The site on this CdiI immunity protein domain-containing protein from Pseudonocardiaceae posed a problem of mixed chemistry. Its largely helical surface set arginines and an aspartate among leucines and isoleucines, so an antibody Fv had to cover nonpolar patches while accommodating the charges beside them. Structures and binding effects alike were predicted by computation, and nothing was measured.

Target: MNDQITPHEQRTQALRDLVELRIPVRAATSALSRFNWDSEDELVPLTRGDAIRVLRGYLDQTLNTEDIQLWAESLEGRDDVGREPGFADQLTEFLFEVATPELAGPLTPELAQRWIATFSTGSTHK

Starting Fv: VH: EVQLEQSGAELMKPGASVKISCKATGYSITSGLLEWIKQRPGHSLEWIGEIIAKFGLVYYNEKVKGKVTFTADASSNTAYMQLSSLTSEDSAVYYCARITLDYFYWGQGTTLTVSS VL: DIELTQSPATLSVTPGDSVSLSCRASQSIGGNVHWYQQKSHESPRLLIKYDDEQESGIPSRFSGSGSGTDFTLSINSVETEDFGVYFCQQVVGLVFTFGGGTKLDIK

Modelled complex:
Amino acid sequence: MNDQITPHEQRTQALRDLVELRIPVRAATSALSRFNWDSEDELVPLTRGDAIRVLRGYLDQTLNTEDIQLWAESLEGRDDVGREPGFADQLTEFLFEVATPELAGPLTPELAQRWIATFSTGSTHK
Amino acid sequence: EVQLEQSGAELMKPGASVKISCKATGYSITSGLLEWIKQRPGHSLEWIGEIIAKFGLVYYNEKVKGKVTFTADASSNTAYMQLSSLTSEDSAVYYCARITLDYFYWGQGTTLTVSS
Amino acid sequence: DIELTQSPATLSVTPGDSVSLSCRASQSIGGNVHWYQQKSHESPRLLIKYDDEQESGIPSRFSGSGSGTDFTLSINSVETEDFGVYFCQQVVGLVFTFGGGTKLDIK
């Protein structure tokens, strides 16, 4: 049989490409736009590792702030994106702050360092 | 194309200091980050620290507190690691590396031998 | 500090065998594990980035998998040039952590 993947698998991969920055943010959001937003399941988790990757991309200048904001905006409020257990509130707050610089202030190296430290304390609390 | 060229091998006496250089081409050393990594013979890689020169940030592994200093010179596009108060435990190959979201570049390594 | 524990420390195999190399993090931070091959007197060579993304130019017999605290480098049908030491690496916050390495001996 041909190597066909289902629409569910295609959607999951497109979402992983965005969440995990496997391709440029704008390409990932474009690819994801082909799928309906309805889902009864969380398809891809957002993890502390994903957040740290974005924050290090800011610090190392490989991500510009416009793409970082688009990344956060594109993930904020999605029901098909889960949260790493024990860190859901922190990850949700992180997404809000990065997506909404007009309310939360711009991303700065000081803010990035504080979020990295927060996500690096490592303890999972239930 | 990014390249990281390190200074040559060093033979040093205990108690001395040495400065290892890492010259970058293909990007500006002062607009990105750079890692320093140690490897003793037969051992794994050990992170020494990083410099993020654009933001004036330097981070050292706690295990090397007081032993190392990182600097960068924009005009020569070269980063430096200075090791002080050398002992035989400092004998190793030292790497500079640019490890970012998109890039994984390593220098060729600098062999340091501390011998009395 | 987060530690990366690699096992086995040494693995001796015949060309054509398939092997799995383990890297375990002392606690989870959600992945971002990279795998390197290092041959004698050379700089590390990146094989796999971000848990499972094969680096460009790396033979398809190398693959990565895992999540949470458990990560695996798989080599399907080992070749004689695969001799060397394999390291996993993770960035935890601003701290780079390397595993102790697995030495792959090929008969």

Binder residues are marked HC (heavy chain) or LC (light chain), and unmarked residues are the target's. Numbering is sequential along each chain. Each step was compared with the parent, the best design up to that point.

Step 1 combined HC L57Y and LC G93T. In CDR-H2, HC Leu57 lay against Gln113, and in CDR-L3 the LC Gly93 backbone hydrogen-bonded to Ser120. Carrying both swaps, the binder was predicted to attach far less firmly. No reliable complex was modelled. Threonine may have restricted a backbone that needed glycine's freedom, but the tyrosine could also have been responsible.

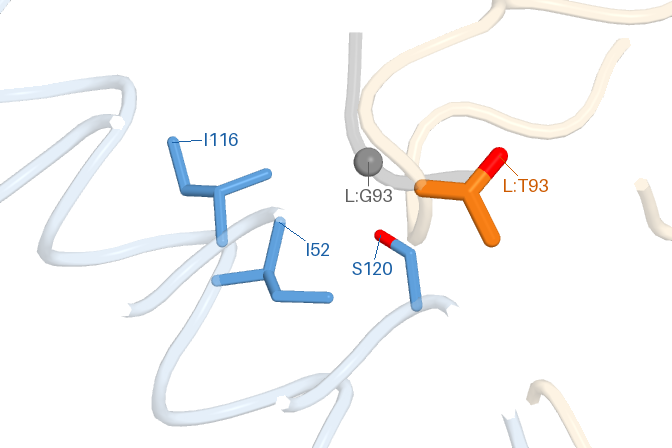
LC G93T near Ile52, Ile116 and Ser120, with the old side chain gray, the new one orange and target residues blue. Each close-up shows one of several predicted models, with close polar atoms joined by dashes; the description keeps to bonds found in a majority of the models.

Step 2 introduced HC F55N, HC D102E and LC V92L. HC Phe55 rested on Leu59 and Pro109, while HC Asp102 grazed Thr62 and LC Val92 grazed Ser120. Swapped into the parent, the set severely impaired predicted binding and left no dependable pose. Removing a ring from a nonpolar patch was a plausible cause.

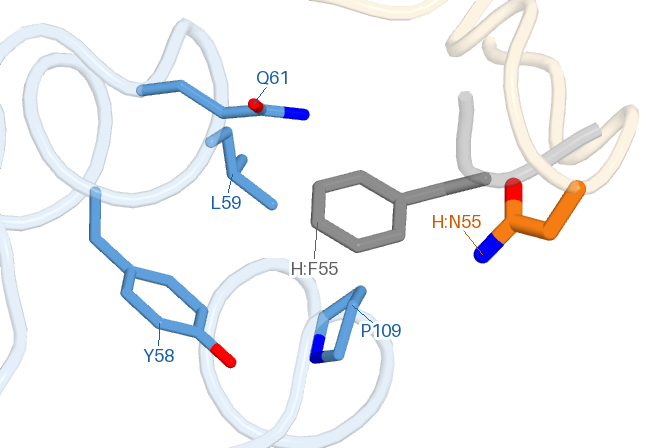
HC F55N with Tyr58, Leu59, Gln61 and Pro109.

Step 3 made HC L33H, HC K54E and LC F96N. HC Leu33 contacted Asp60, HC Lys54 hydrogen-bonded to Gln61, and LC Phe96 leaned on Arg56. For the complex, this was a strongly affinity-reducing change in the prediction, and the pose was unresolved. Placing a carboxylate in the neighbourhood of Asp60 may have contributed.

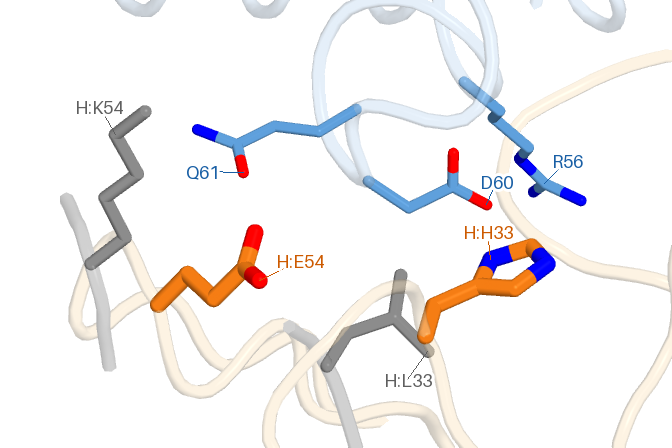
HC L33H and HC K54E with Arg56, Asp60 and Gln61.

Step 4 comprised HC G32S, HC F55P and LC G93K. HC Gly32, in CDR-H1, only brushed Asp60, and the other positions met Leu59, Pro109 and Ser120 as before. The variant's computed affinity decreased sharply, without a credible pose. Losing glycines and adding a proline could have distorted the loops involved.

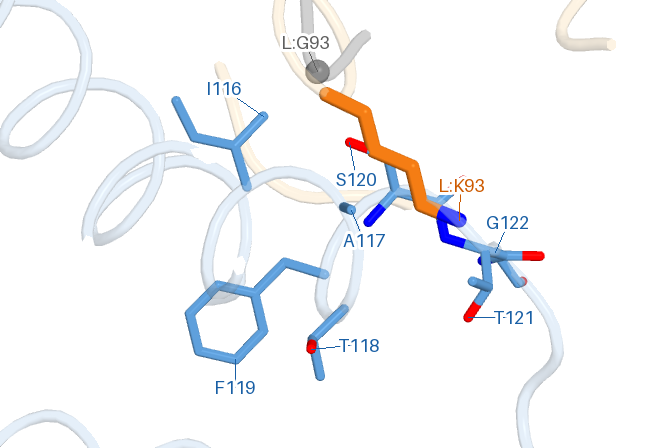
LC G93K, laid onto the parent's pose, beside the target stretch from Ile116 to Gly122.

Step 5 tested HC L57I alone, at the leucine against Gln113. With this swap, the modelled association seemed to hold. Isoleucine kept the contact, suggesting that either aliphatic shape suited it. The parent was retained.

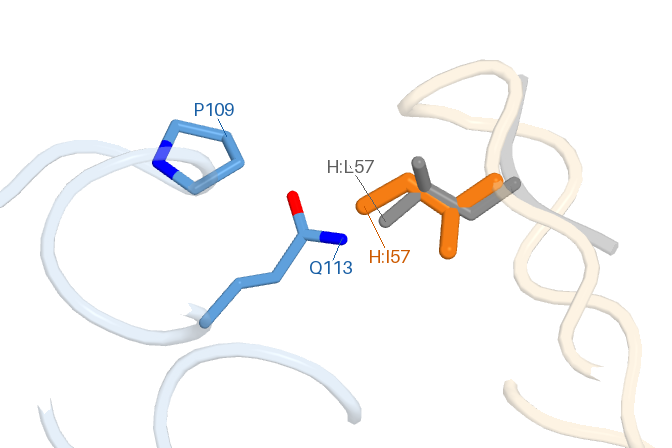
HC L57I with Pro109 and Gln113.

Step 6 joined HC G32D, HC L33F and LC I29V. Both HC positions faced Asp60, while LC Ile29 lay on Arg48 and shared a backbone hydrogen bond with Gly49. The direction of predicted binding was steeply downward, and no trustworthy pose emerged. Repulsion between HC Asp32 and Asp60 was one possible reason.

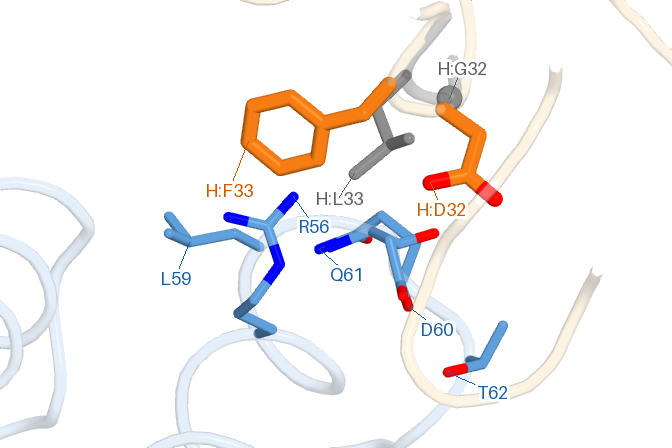
HC L33F and HC G32D, laid onto the parent's pose, with Arg56, Leu59, Asp60, Gln61 and Thr62.

Step 7 applied HC S31L, HC G32Y and HC L101T. HC Ser31 skimmed Asp60 and Gln61, and HC Gly32 skimmed Asp60. In CDR-H3, HC Leu101 nestled against Arg53, Gly57 and Leu63, its backbone hydrogen-bonded to Asp60. Carrying these swaps, the binder was expected to attach much less firmly. Its placement was uncertain, but threonine may have underfilled the leucine's niche, or tyrosine crowded CDR-H1.

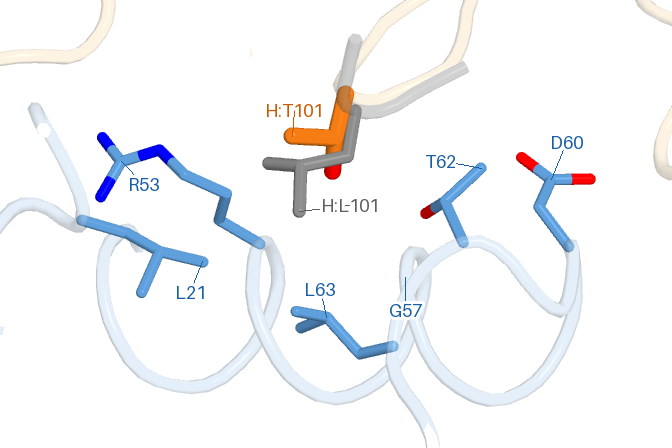
HC L101T with Leu21, Arg53, Gly57, Asp60, Thr62 and Leu63.

Step 8 grouped HC L57I, HC Y103F and LC F96V, whose original residues touched Gln113, Thr62 and Arg56, respectively. In the parent's background, they did not appreciably alter predicted binding and were not kept. HC Ile57 still met Gln113, HC Phe103 only grazed Thr62, and LC Val96 had no stable contact. The hydrogen bond from LC Asn32 to Gly49, the packing of LC Tyr50 on Arg53 and the salt bridge from LC Glu53 to Arg22 also disappeared. The contacts did not explain why these losses were tolerated.

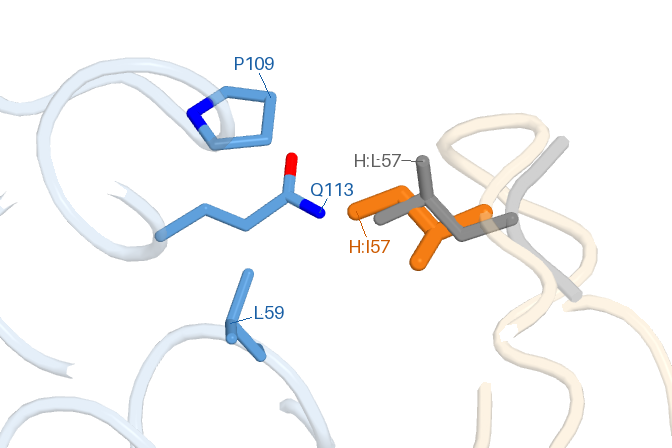
HC L57I with Leu59, Pro109 and Gln113.

Step 9 made HC S31Q, at the serine that skimmed Asp60 and Gln61. For the modelled complex, the swap was roughly affinity-neutral, and the parent stood. Glutamine merely brushed Gln61, as suited a peripheral position, and HC Tyr103 stopped packing against Thr62.

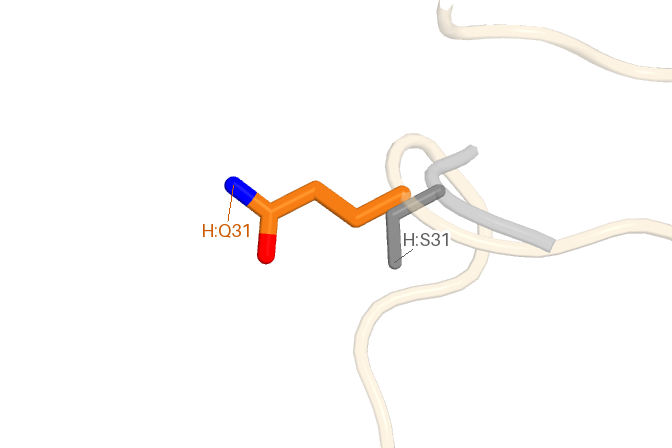
HC S31Q, with no target residue close enough to be drawn.

Step 10 brought together HC L33Y, HC L57H and HC L101D. These leucines contacted Asp60, Gln113 and the niche beside Leu63, respectively. The variant's predicted affinity decreased greatly, and no convincing pose remained. Burying a carboxylate near Leu63 and Asp60 was a likely liability, although it was not isolated.

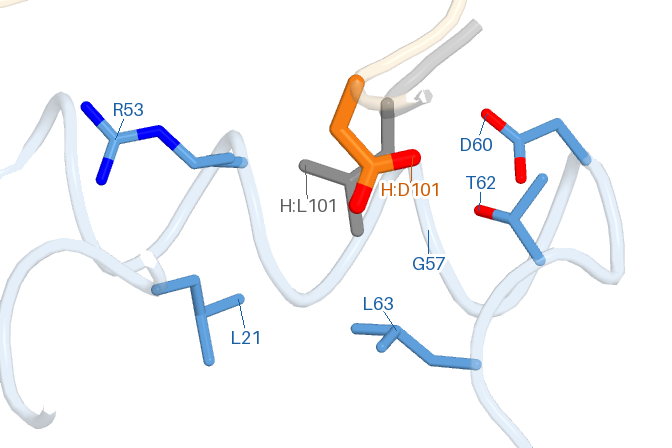
HC L101D, laid onto the parent's pose, with Leu21, Arg53, Gly57, Asp60, Thr62 and Leu63.

Step 11 tested HC L33W alone, replacing the leucine on Asp60. With this swap, the computed association seemed to improve greatly, and the variant became the parent. Tryptophan packed against Arg56 and Asp60 and hydrogen-bonded to the Arg56 backbone. The pose shifted, bringing HC Ile52 onto Asp60, LC Leu94 onto Ile52 and LC Asp51 into a salt bridge with Arg22. HC Lys54 left Gln61, and HC Tyr59 lost its hydrogen bond to Gln113. The indole's broad face and NH donor probably drove the gain. Histidine, phenylalanine and tyrosine had appeared here only alongside other swaps, so their own effects remained unknown.

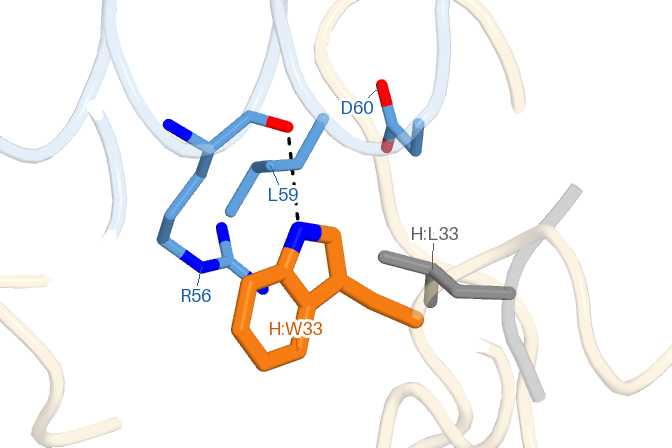
HC L33W with Arg56, Leu59 and Asp60.

Step 12 paired HC F55I with HC L101F. HC Phe55 still covered Leu59 and Pro109, and HC Leu101 now touched Arg53 and Leu63. Predicted binding moved sharply downward, with no reliable pose. Both swaps were nonpolar, which pointed to shape: position 55 may have needed a flat ring, or position 101 lacked room for one.

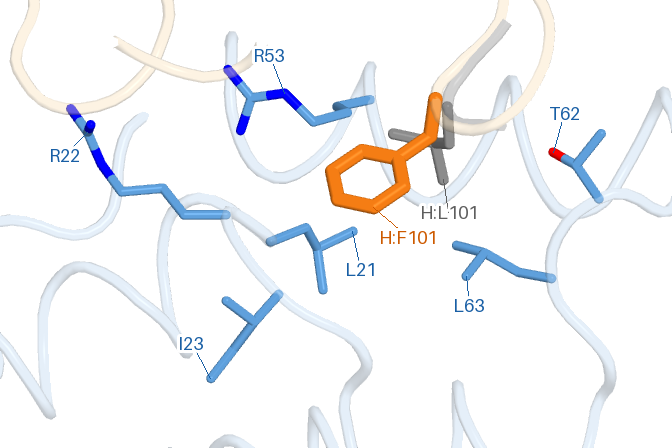
HC L101F, laid onto the parent's pose, with Leu21, Arg22, Ile23, Arg53, Thr62 and Leu63.

Step 13 made HC I99F and HC T100N. HC Ile99 grazed Arg56, and HC Thr100 rested on Thr62. Carrying the pair, the binder was predicted to attach about as firmly, and the parent was unchanged. The new residues reproduced the old contacts, so the added bulk apparently found no further surface.

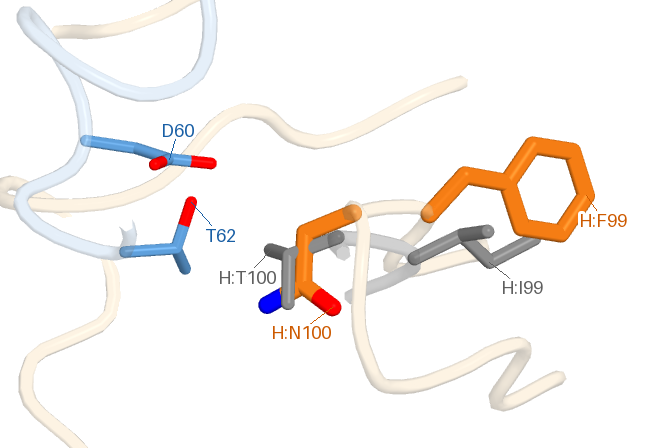
HC T100N and HC I99F with Asp60 and Thr62.

Step 14 combined HC I99R, HC L101I and LC V92F. HC Ile99 grazed Arg56, HC Leu101 met Arg53 and Leu63, and LC Val92 had no lasting contact. Swapped into the parent, the set boosted predicted binding and was carried forward. In a shifted pose, LC Phe92 spread across Arg48, Gly49, Ile52 and Ser120. HC Ile101 contacted Arg53, Arg56, Gly57, Thr62 and Leu63 and made a backbone hydrogen bond to Asp60, which HC Arg99 only brushed. HC Trp33 reached Leu59 but lost its hydrogen bond, and HC Lys54 regained Gln61. The salt bridges from HC Glu35 and HC Glu50 to Arg56 were lost. Wider packing presumably outweighed these losses, though no single swap could be credited.

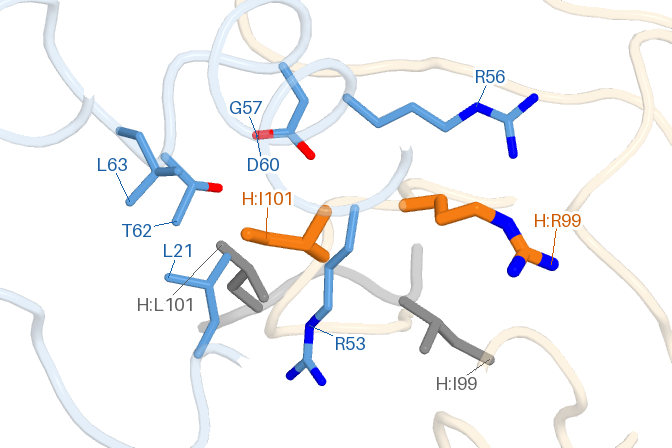
HC L101I and HC I99R with Leu21, Arg53, Arg56, Gly57, Asp60, Thr62 and Leu63.

Step 15 introduced HC S31E and LC G31H. HC Ser31 skimmed Gln61, and LC Gly31 had no persistent contact. For the complex, the pair was predicted to be affinity-enhancing, and this variant became the parent. HC Glu31 only grazed Gln61, and LC His31 only grazed Glu20. Elsewhere, HC Glu50 recovered its salt bridge with Arg56 and LC Asn32 again packed on and hydrogen-bonded to Gly49, while LC Val91 and LC Gly93 lost backbone hydrogen bonds to Arg56. The benefit was probably indirect, since the new side chains' contacts did not explain it.

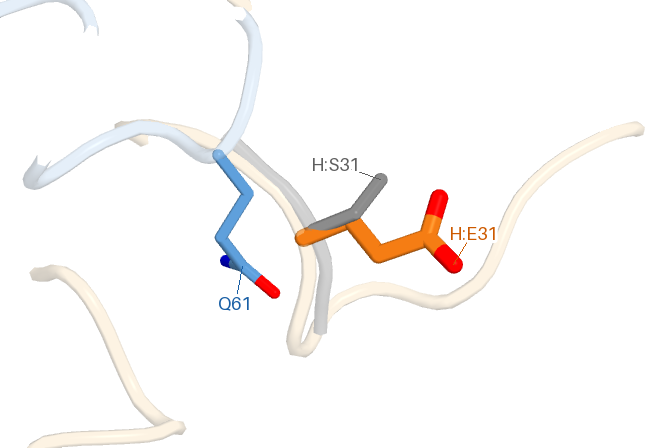
HC S31E with Gln61.

Step 16 tested LC L94F alone, at a leucine that now lay against Ala117. The variant's predicted affinity decreased steeply, and no dependable complex was obtained. The rigid, larger ring probably did not fit against this helix.

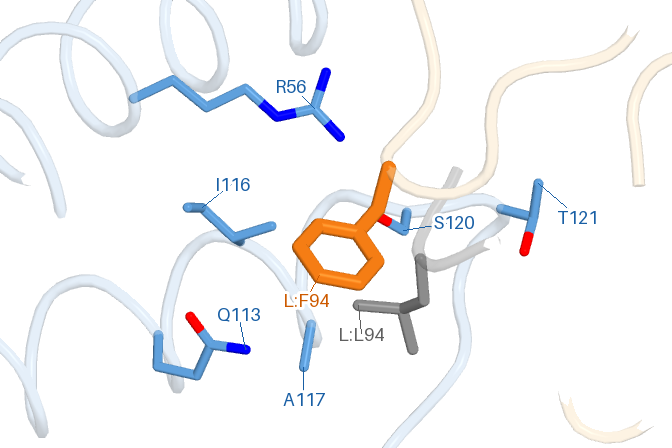
LC L94F with Arg56, Gln113, Ile116, Ala117, Ser120 and Thr121.

Step 17 comprised HC F55H, HC I101L and HC F104Y. HC Phe55 covered Leu59 and Pro109, HC Ile101 filled the niche between Arg53 and Leu63, and HC Phe104 made no stable contact. With these swaps, the modelled association seemed to hold, and the parent was kept. Histidine preserved the packing and added a hydrogen bond to the Leu59 backbone, consistent with ring shape mattering there. Leucine retained Arg53, Gly57, Thr62 and the Asp60 hydrogen bond but released Arg56 and Leu63. Tyrosine did not engage the target.

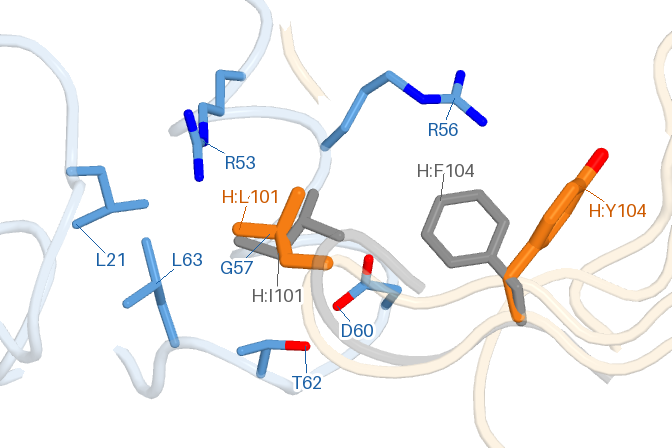
HC I101L and HC F104Y with Leu21, Arg53, Arg56, Gly57, Asp60, Thr62 and Leu63.

The best design overall came from step 15 and carried HC S31E, HC L33W, HC I99R, HC L101I, LC G31H and LC V92F. It had a confidently modelled interface and was predicted to bind far better than the starting Fv.

Final Fv: VH: EVQLEQSGAELMKPGASVKISCKATGYSITEGWLEWIKQRPGHSLEWIGEIIAKFGLVYYNEKVKGKVTFTADASSNTAYMQLSSLTSEDSAVYYCARRTIDYFYWGQGTTLTVSS VL: DIELTQSPATLSVTPGDSVSLSCRASQSIGHNVHWYQQKSHESPRLLIKYDDEQESGIPSRFSGSGSGTDFTLSINSVETEDFGVYFCQQVFGLVFTFGGGTKLDIK

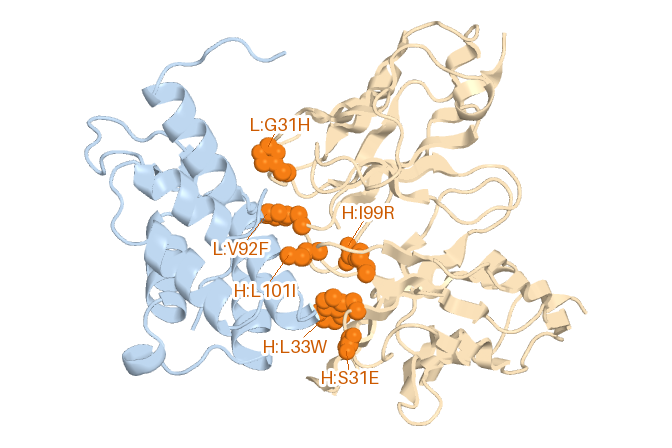
The whole final complex, with the target pale blue, the binder pale orange and side chains that differ from the start as orange spheres.

Overall, the predictions favored close packing around Arg56, Leu59 and Asp60, with tryptophan at HC 33 the only gain traced to a single swap. They also favored leucine or isoleucine at HC 101 near Arg53 and at HC 57 against Gln113, and a flat ring at HC 55 over Leu59 and Pro109. Phenylalanine at LC 92 covered the patch around Gly49 and Ile52, although its contribution was not isolated.

Polar partners surrounded this core. HC Glu50, LC Asp52 and LC Glu53 paired with Arg56, Arg22 and Arg53, respectively, while HC Lys54, HC Tyr59 and LC Asn32 hydrogen-bonded to Gln61, Gln113 and Gly49. HC Arg99 ended close to the like-charged Arg56, so its value was uncertain.

The clearest swap to avoid was phenylalanine for LC Leu94. On the weaker evidence of combined swaps, the predictions also disfavored replacing HC Gly32 or LC Gly93, removing the ring at HC 55, adding acidic residues near Asp60, and placing a polar or aromatic side chain at HC 101.